# Side-chain swaps in a minibinder against a Flavobacterium cupin

Our target is a cupin domain-containing protein from Flavobacterium.

Target sequence: MFKEILQKLENAANPVAQVVQNTSCSKVLVIAFKKGMILKEHKTDVSAKLLVIKGNVIYKEENQQKELFLYDEQEIPVAVLHSVEALEDSLCLLFKG

Starting binder sequence: SNPYYARLPKDEFIKMTKDYMDDVGSPRGKRVILELAKVVEKSPEGKFIFKDLLQIARELAKKNGVSDKVFEQIKDMLENVRLMHYMFSPDDQ

Every structure and binding outcome here is a computational prediction, and none has been measured.

## 1. S1→G

We begin at the binder's N-terminus, where the loop residue S1, which has no steady contact with the target, becomes glycine. The mutant ranks about the same, so we keep the parent sequence. The glycine backbone hydrogen-bonds to target N22, but a bond from a presumably mobile chain end seems to be worth little.

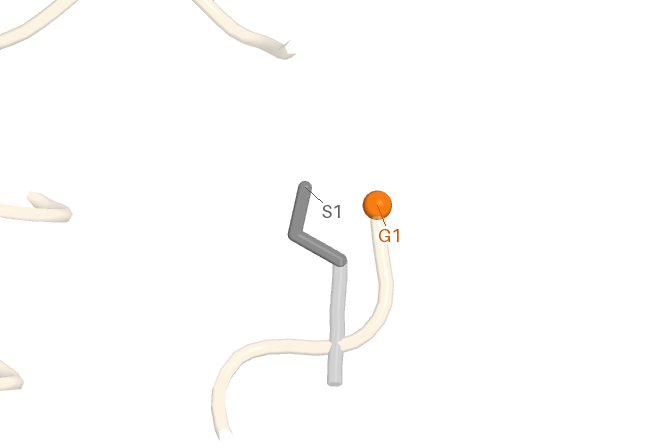
S1→G, with no target residue near enough to draw; close-ups show the old side chain in gray, the new in orange and target residues in blue. Here and below, any dashes link polar atoms that lie close in one sampled model; the text counts only contacts that most of the models share.

## 2. F88→Y

Now we add a hydroxyl to F88 in binder helix 4. Its ring sits among target L39, H42, T44, H82 and L94, and its backbone bonds to that of target D45. Computed binding is essentially unchanged, and phenylalanine stays. Tyrosine keeps the backbone bond but loses touch with target L39 and L94. Apparently either aromatic ring can serve.

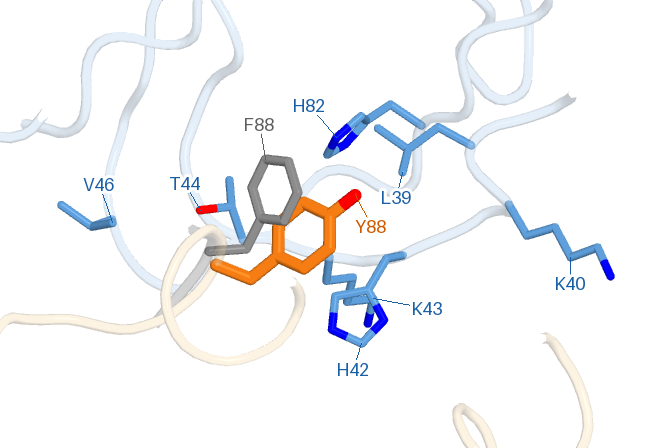
F88→Y among target L39, H42, T44 and H82.

## 3. N80→T

Earlier in helix 4, N80 hydrogen-bonds to the target backbone at P15 and A17. With threonine here, the mutant ranks level with the parent sequence and is set aside. T80 only grazes target P15, V16 and A17, which suggests that the asparagine's bonds are dispensable.

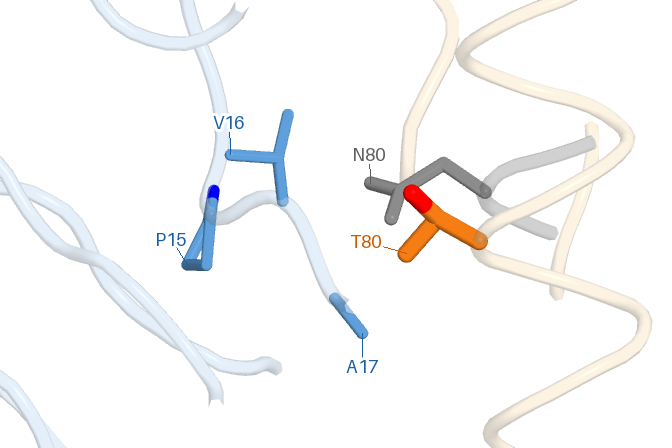
N80→T beside target P15, V16 and A17.

## 4. D76→E and N80→E

Next we put two glutamates into helix 4, replacing D76, which has no steady target contact, and that same backbone-binding N80. The predicted loss is large, and the binder can no longer be placed reliably. Glutamate is longer than asparagine or threonine and cannot donate a hydrogen bond, so it may sit badly against the target backbone. We cannot separate the swaps, however, and we keep neither.

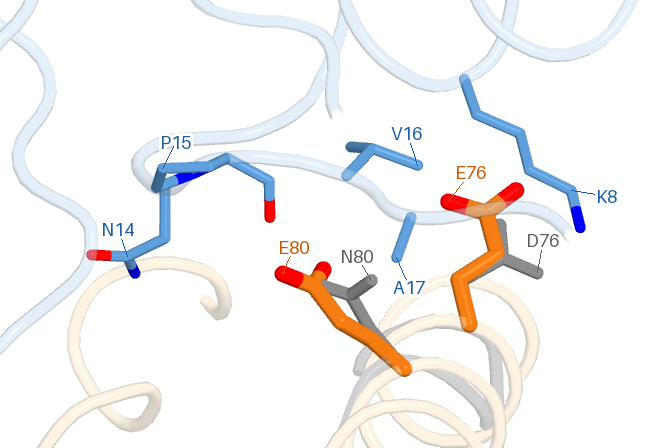
D76→E and N80→E laid onto the parent's pose, near target N14, P15, V16 and A17.

## 5. L83→G

Binder L83, in helix 4, rests against target A17. What if we remove its side chain altogether? The mutant is predicted to bind more weakly, with an uncertain position on the target, so leucine stays. The cause could be the lost nonpolar contact, or glycine's tendency to loosen a helix.

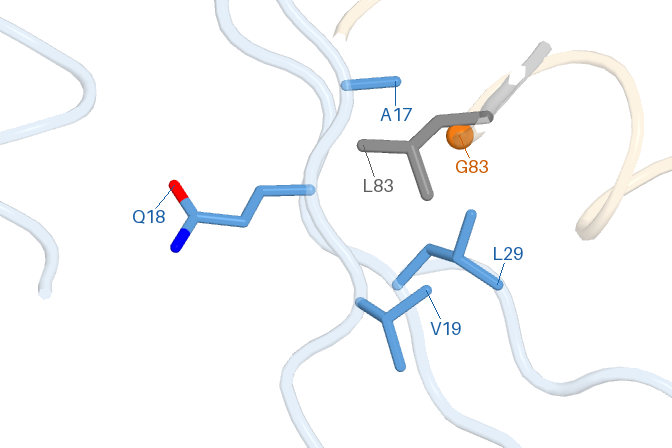
L83→G near target A17, Q18, V19 and L29.

## 6. M87→S

One helical turn along, M87 reaches into a hydrophobic patch formed by target A17, L29, I31 and L94. Swapping it for serine gives a mutant that ranks worse, and we drop it. There is no dependable model of the complex to inspect, but a polar hydroxyl is plausibly a poor match for such a greasy surface.

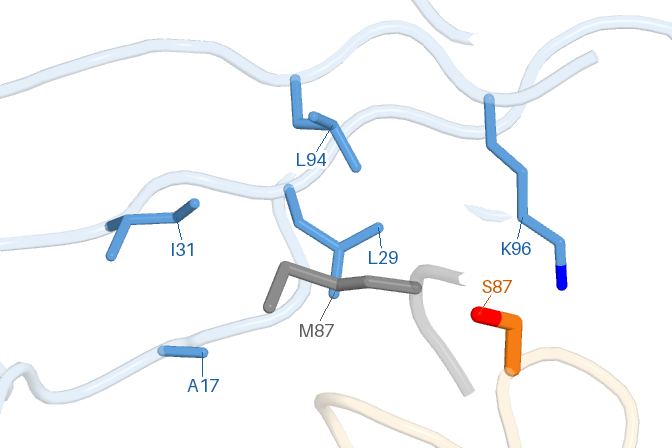
M87→S laid onto the parent's pose, facing target A17, L29, I31 and L94.

## 7. D19→F and M84→R

Here we change two binder helices. D19, in helix 1, touches target K40 and bonds to it through its own backbone, while M84, in helix 4, lies against target P15 and L39. Computed binding goes down sharply, no trustworthy placement emerges, and the parent sequence stands. Arginine may bring a charge into a nonpolar site, or removing the acid beside target K40 may hurt. Either swap could be responsible.

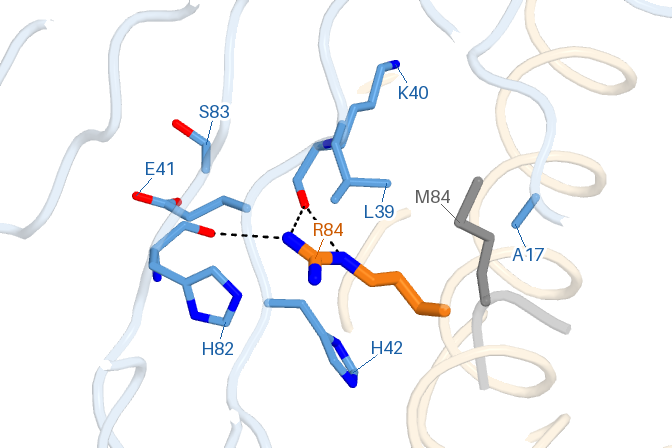
M84→R near target A17, L39, H42 and H82.

## 8. D23→V

D23, in helix 1, hydrogen-bonds to the target backbone at A13 and N14, and to the N14 side chain as well. Put valine there, and we expect a much weaker binder, so aspartate stays. The mutant's pose is unresolved, but valine's side chain can make none of those bonds, which probably accounts for the loss.

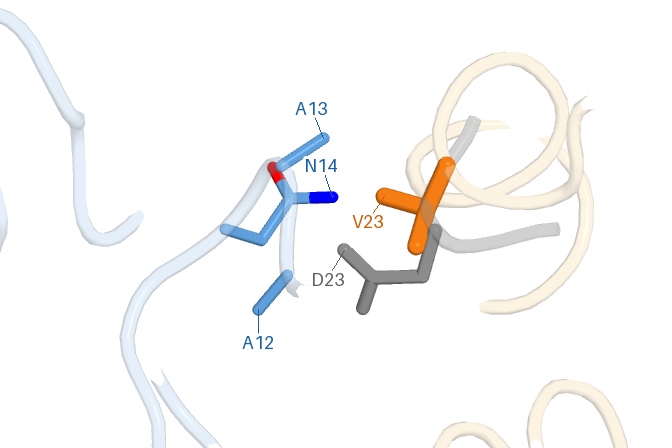
D23→V laid onto the parent's pose, beside target A12, A13 and N14.

## 9. L83→A

We return to binder L83 and its contact with target A17, this time with alanine. Predicted binding holds steady, and the parent sequence is retained. A83 still reaches target A17. Compare that with glycine: a methyl group appears to be enough here, whether by preserving the contact or by supporting the helix.

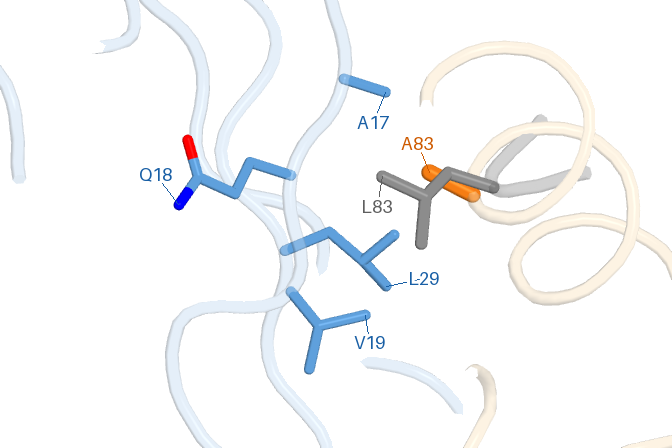
L83→A near target A17, Q18, V19 and L29.

## 10. P90→S

In the loop after helix 4, P90 leans on target D45 and V46. Serine here brings a large predicted gain, and this mutant becomes the parent sequence.

The S90 backbone now hydrogen-bonds to target D45. Next door, binder D91 trades its salt bridges with target K27 and K96 for a bond from its backbone to K96. Proline has no amide hydrogen and restricts the chain, so replacing it probably both supplies a donor and lets the loop settle.

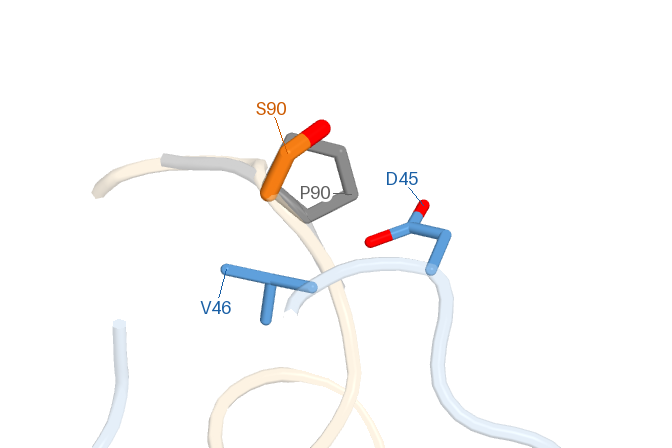
P90→S beside target D45 and V46.

## 11. Y86→S and M87→A

Now we shrink two neighbors in helix 4. Y86 hydrogen-bonds to target N22 and lies against K27, L29 and K96, while M87 covers the target's hydrophobic patch. The ranking hardly moves, and the pair is not carried forward.

S86 bonds to target K27 and retains the backbone bond to K96. A87 touches only target L29, and binder M84 picks up target V16 and A17. Both swaps might be neutral, or their effects might cancel.

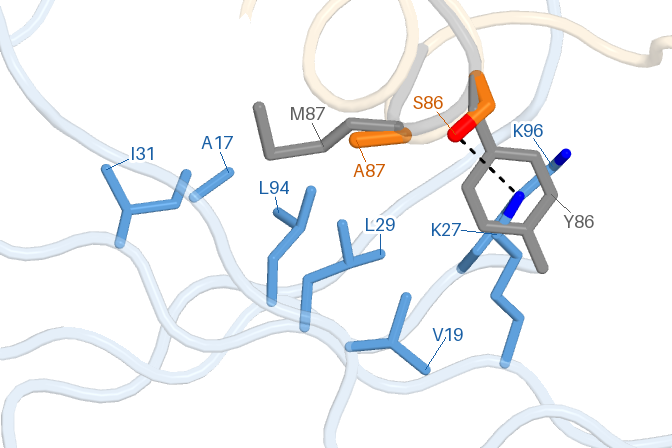
Y86→S and M87→A facing target V19, K27, L29, I31 and K96.

## 12. S89→Y

Binder S89, just past helix 4, uses its backbone to bond to target K96. With tyrosine in its place, the mutant ranks far worse and is discarded. Y89 keeps that bond, meets target D45 and bonds to the backbone of target K43. But binder F88 loses its bond to target T44 and its contact with H82, so the added bulk may be unseating its neighbor.

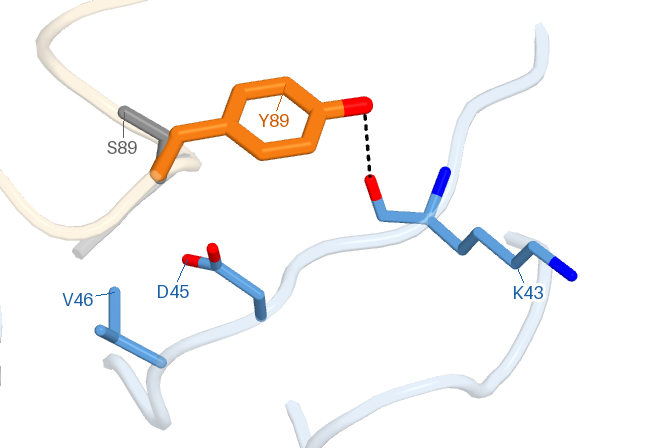
S89→Y beside target K43, D45 and V46.

## 13. M87→I and Q93→D

This mutant puts isoleucine at M87, over the hydrophobic patch, and aspartate at the binder's C-terminal Q93, which only brushes target N22. It is predicted to bind far more weakly, and we keep neither swap. The binding arrangement is uncertain. A beta-branched side chain may fit poorly in this helix, though we cannot exclude an effect of the new charge.

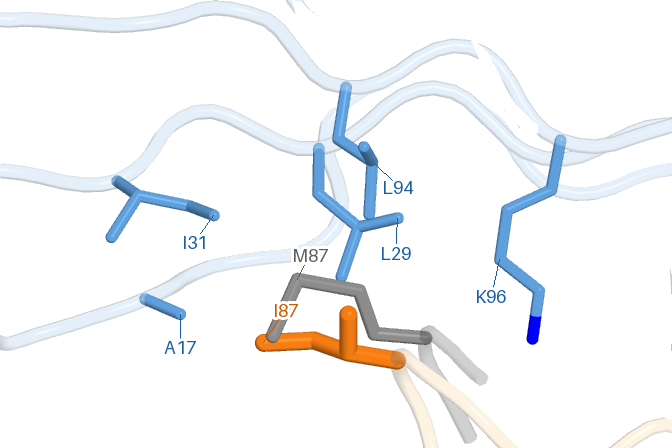
M87→I facing target A17, L29, I31 and L94.

## 14. M87→A

Now take alanine alone at position 87, trimming the methionine that contacts target A17, L29, I31 and L94. Computed binding goes up substantially, and we have a new parent sequence.

A87 touches only target L29, yet binder N80 gains target V16, and binder M84 gains V16 and A17. A small, nonpolar, helix-friendly residue may let the helix seat better, and neither serine nor isoleucine offers all three properties. Notice, too, that mutant 11 differs from this one only by Y86→S, so losing that tyrosine appears to cancel the benefit.

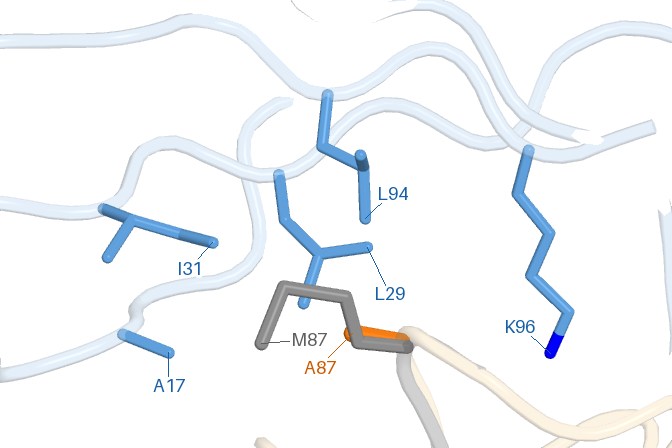
M87→A facing target A17, L29, I31 and L94.

## 15. D23→L

Back in helix 1, leucine replaces D23, the hydrogen-bonding partner of target A13 and N14. The result is a large predicted loss, so aspartate remains. L23 touches target A12 and A13 without those bonds, binder Y20 loses target N14, and binder D19 rearranges its contacts. As with valine, nonpolar contact seems unable to replace the polar network.

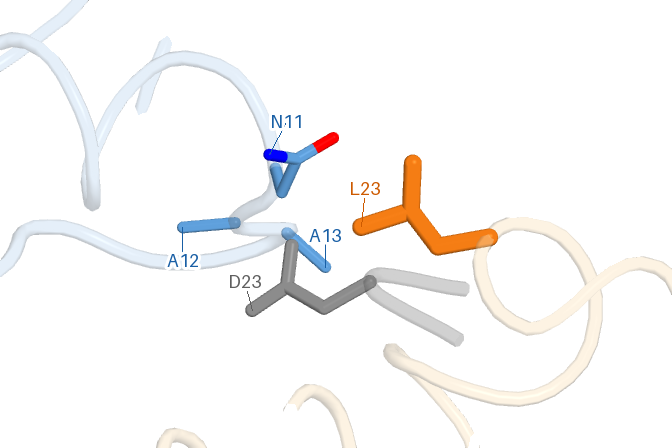
D23→L near target N11, A12 and A13, with the old binder laid onto the new pose.

## 16. G25→K and D92→P

Two binder loop positions change together: G25, which has no steady target contact, and D92, which forms a salt bridge with target K27. The mutant ranks better, and both swaps enter the parent sequence.

K25 merely skims target N11 and A13, and P92 makes no lasting contact. Binder S90 adds a side-chain bond to target D45, while binder D91 loses its bond to target K96. Proline might steady the tail, but the contacts do not clearly explain the gain, and neither swap can claim it alone.

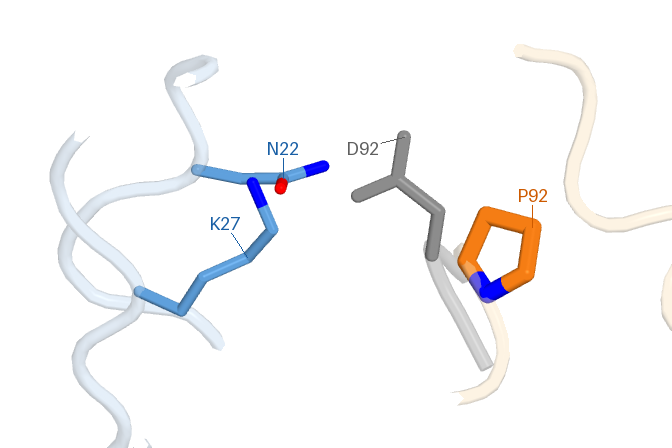
D92→P near target N22 and K27.

## 17. Y20→F and S89→D

Y20, in helix 1, lies against target N14, and loop residue S89 bonds through its backbone to target K96. With phenylalanine and aspartate in their places, the mutant is expected to be a far weaker binder, and we leave it behind.

Both contacts survive, but D89 now presses a negative charge against target D45, and binder D22 loses target A13 and N14. Repulsion is a plausible cause, although Y20→F may contribute.

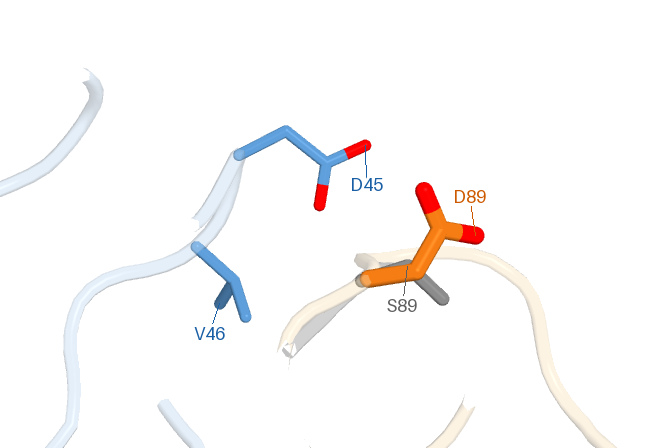
S89→D beside target D45 and V46.

## What this target wants from a binder

Our best design overall is mutant 16, which carries G25→K, M87→A, P90→S and D92→P. Its interface is confidently modelled, and it is predicted to bind far more tightly than the start.

Final sequence: SNPYYARLPKDEFIKMTKDYMDDVKSPRGKRVILELAKVVEKSPEGKFIFKDLLQIARELAKKNGVSDKVFEQIKDMLENVRLMHYAFSSDPQ

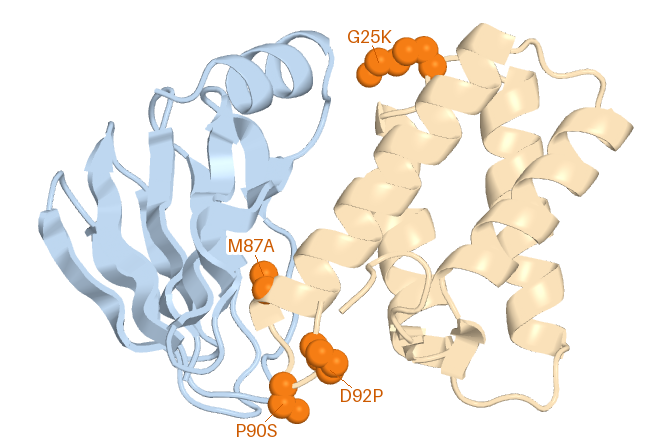
The final complex, with the target in pale blue, the binder in pale orange and side chains that differ from the start as orange spheres.

The predictions favor a polar grip from binder helix 1 on target A13 and N14, centered on aspartate at position 23. Both hydrophobic replacements there fare very badly.

In helix 4, they favor alanine at 87 between tyrosine at 86 and an aromatic ring at 88, with M84 covering nonpolar target surface nearby. Position 83 accepts leucine or alanine but not glycine, and position 80 accepts asparagine or threonine. Serine at 87 is disfavored. Isoleucine there, and charges at 80 or 84, are suspect, though we see them only alongside other swaps.

In the binder's tail, the predictions favor backbone hydrogen bonds to target D45 and K96, with serine rather than proline at 90. At 89 they favor a small, neutral side chain, avoiding bulk and probably also negative charge beside target D45.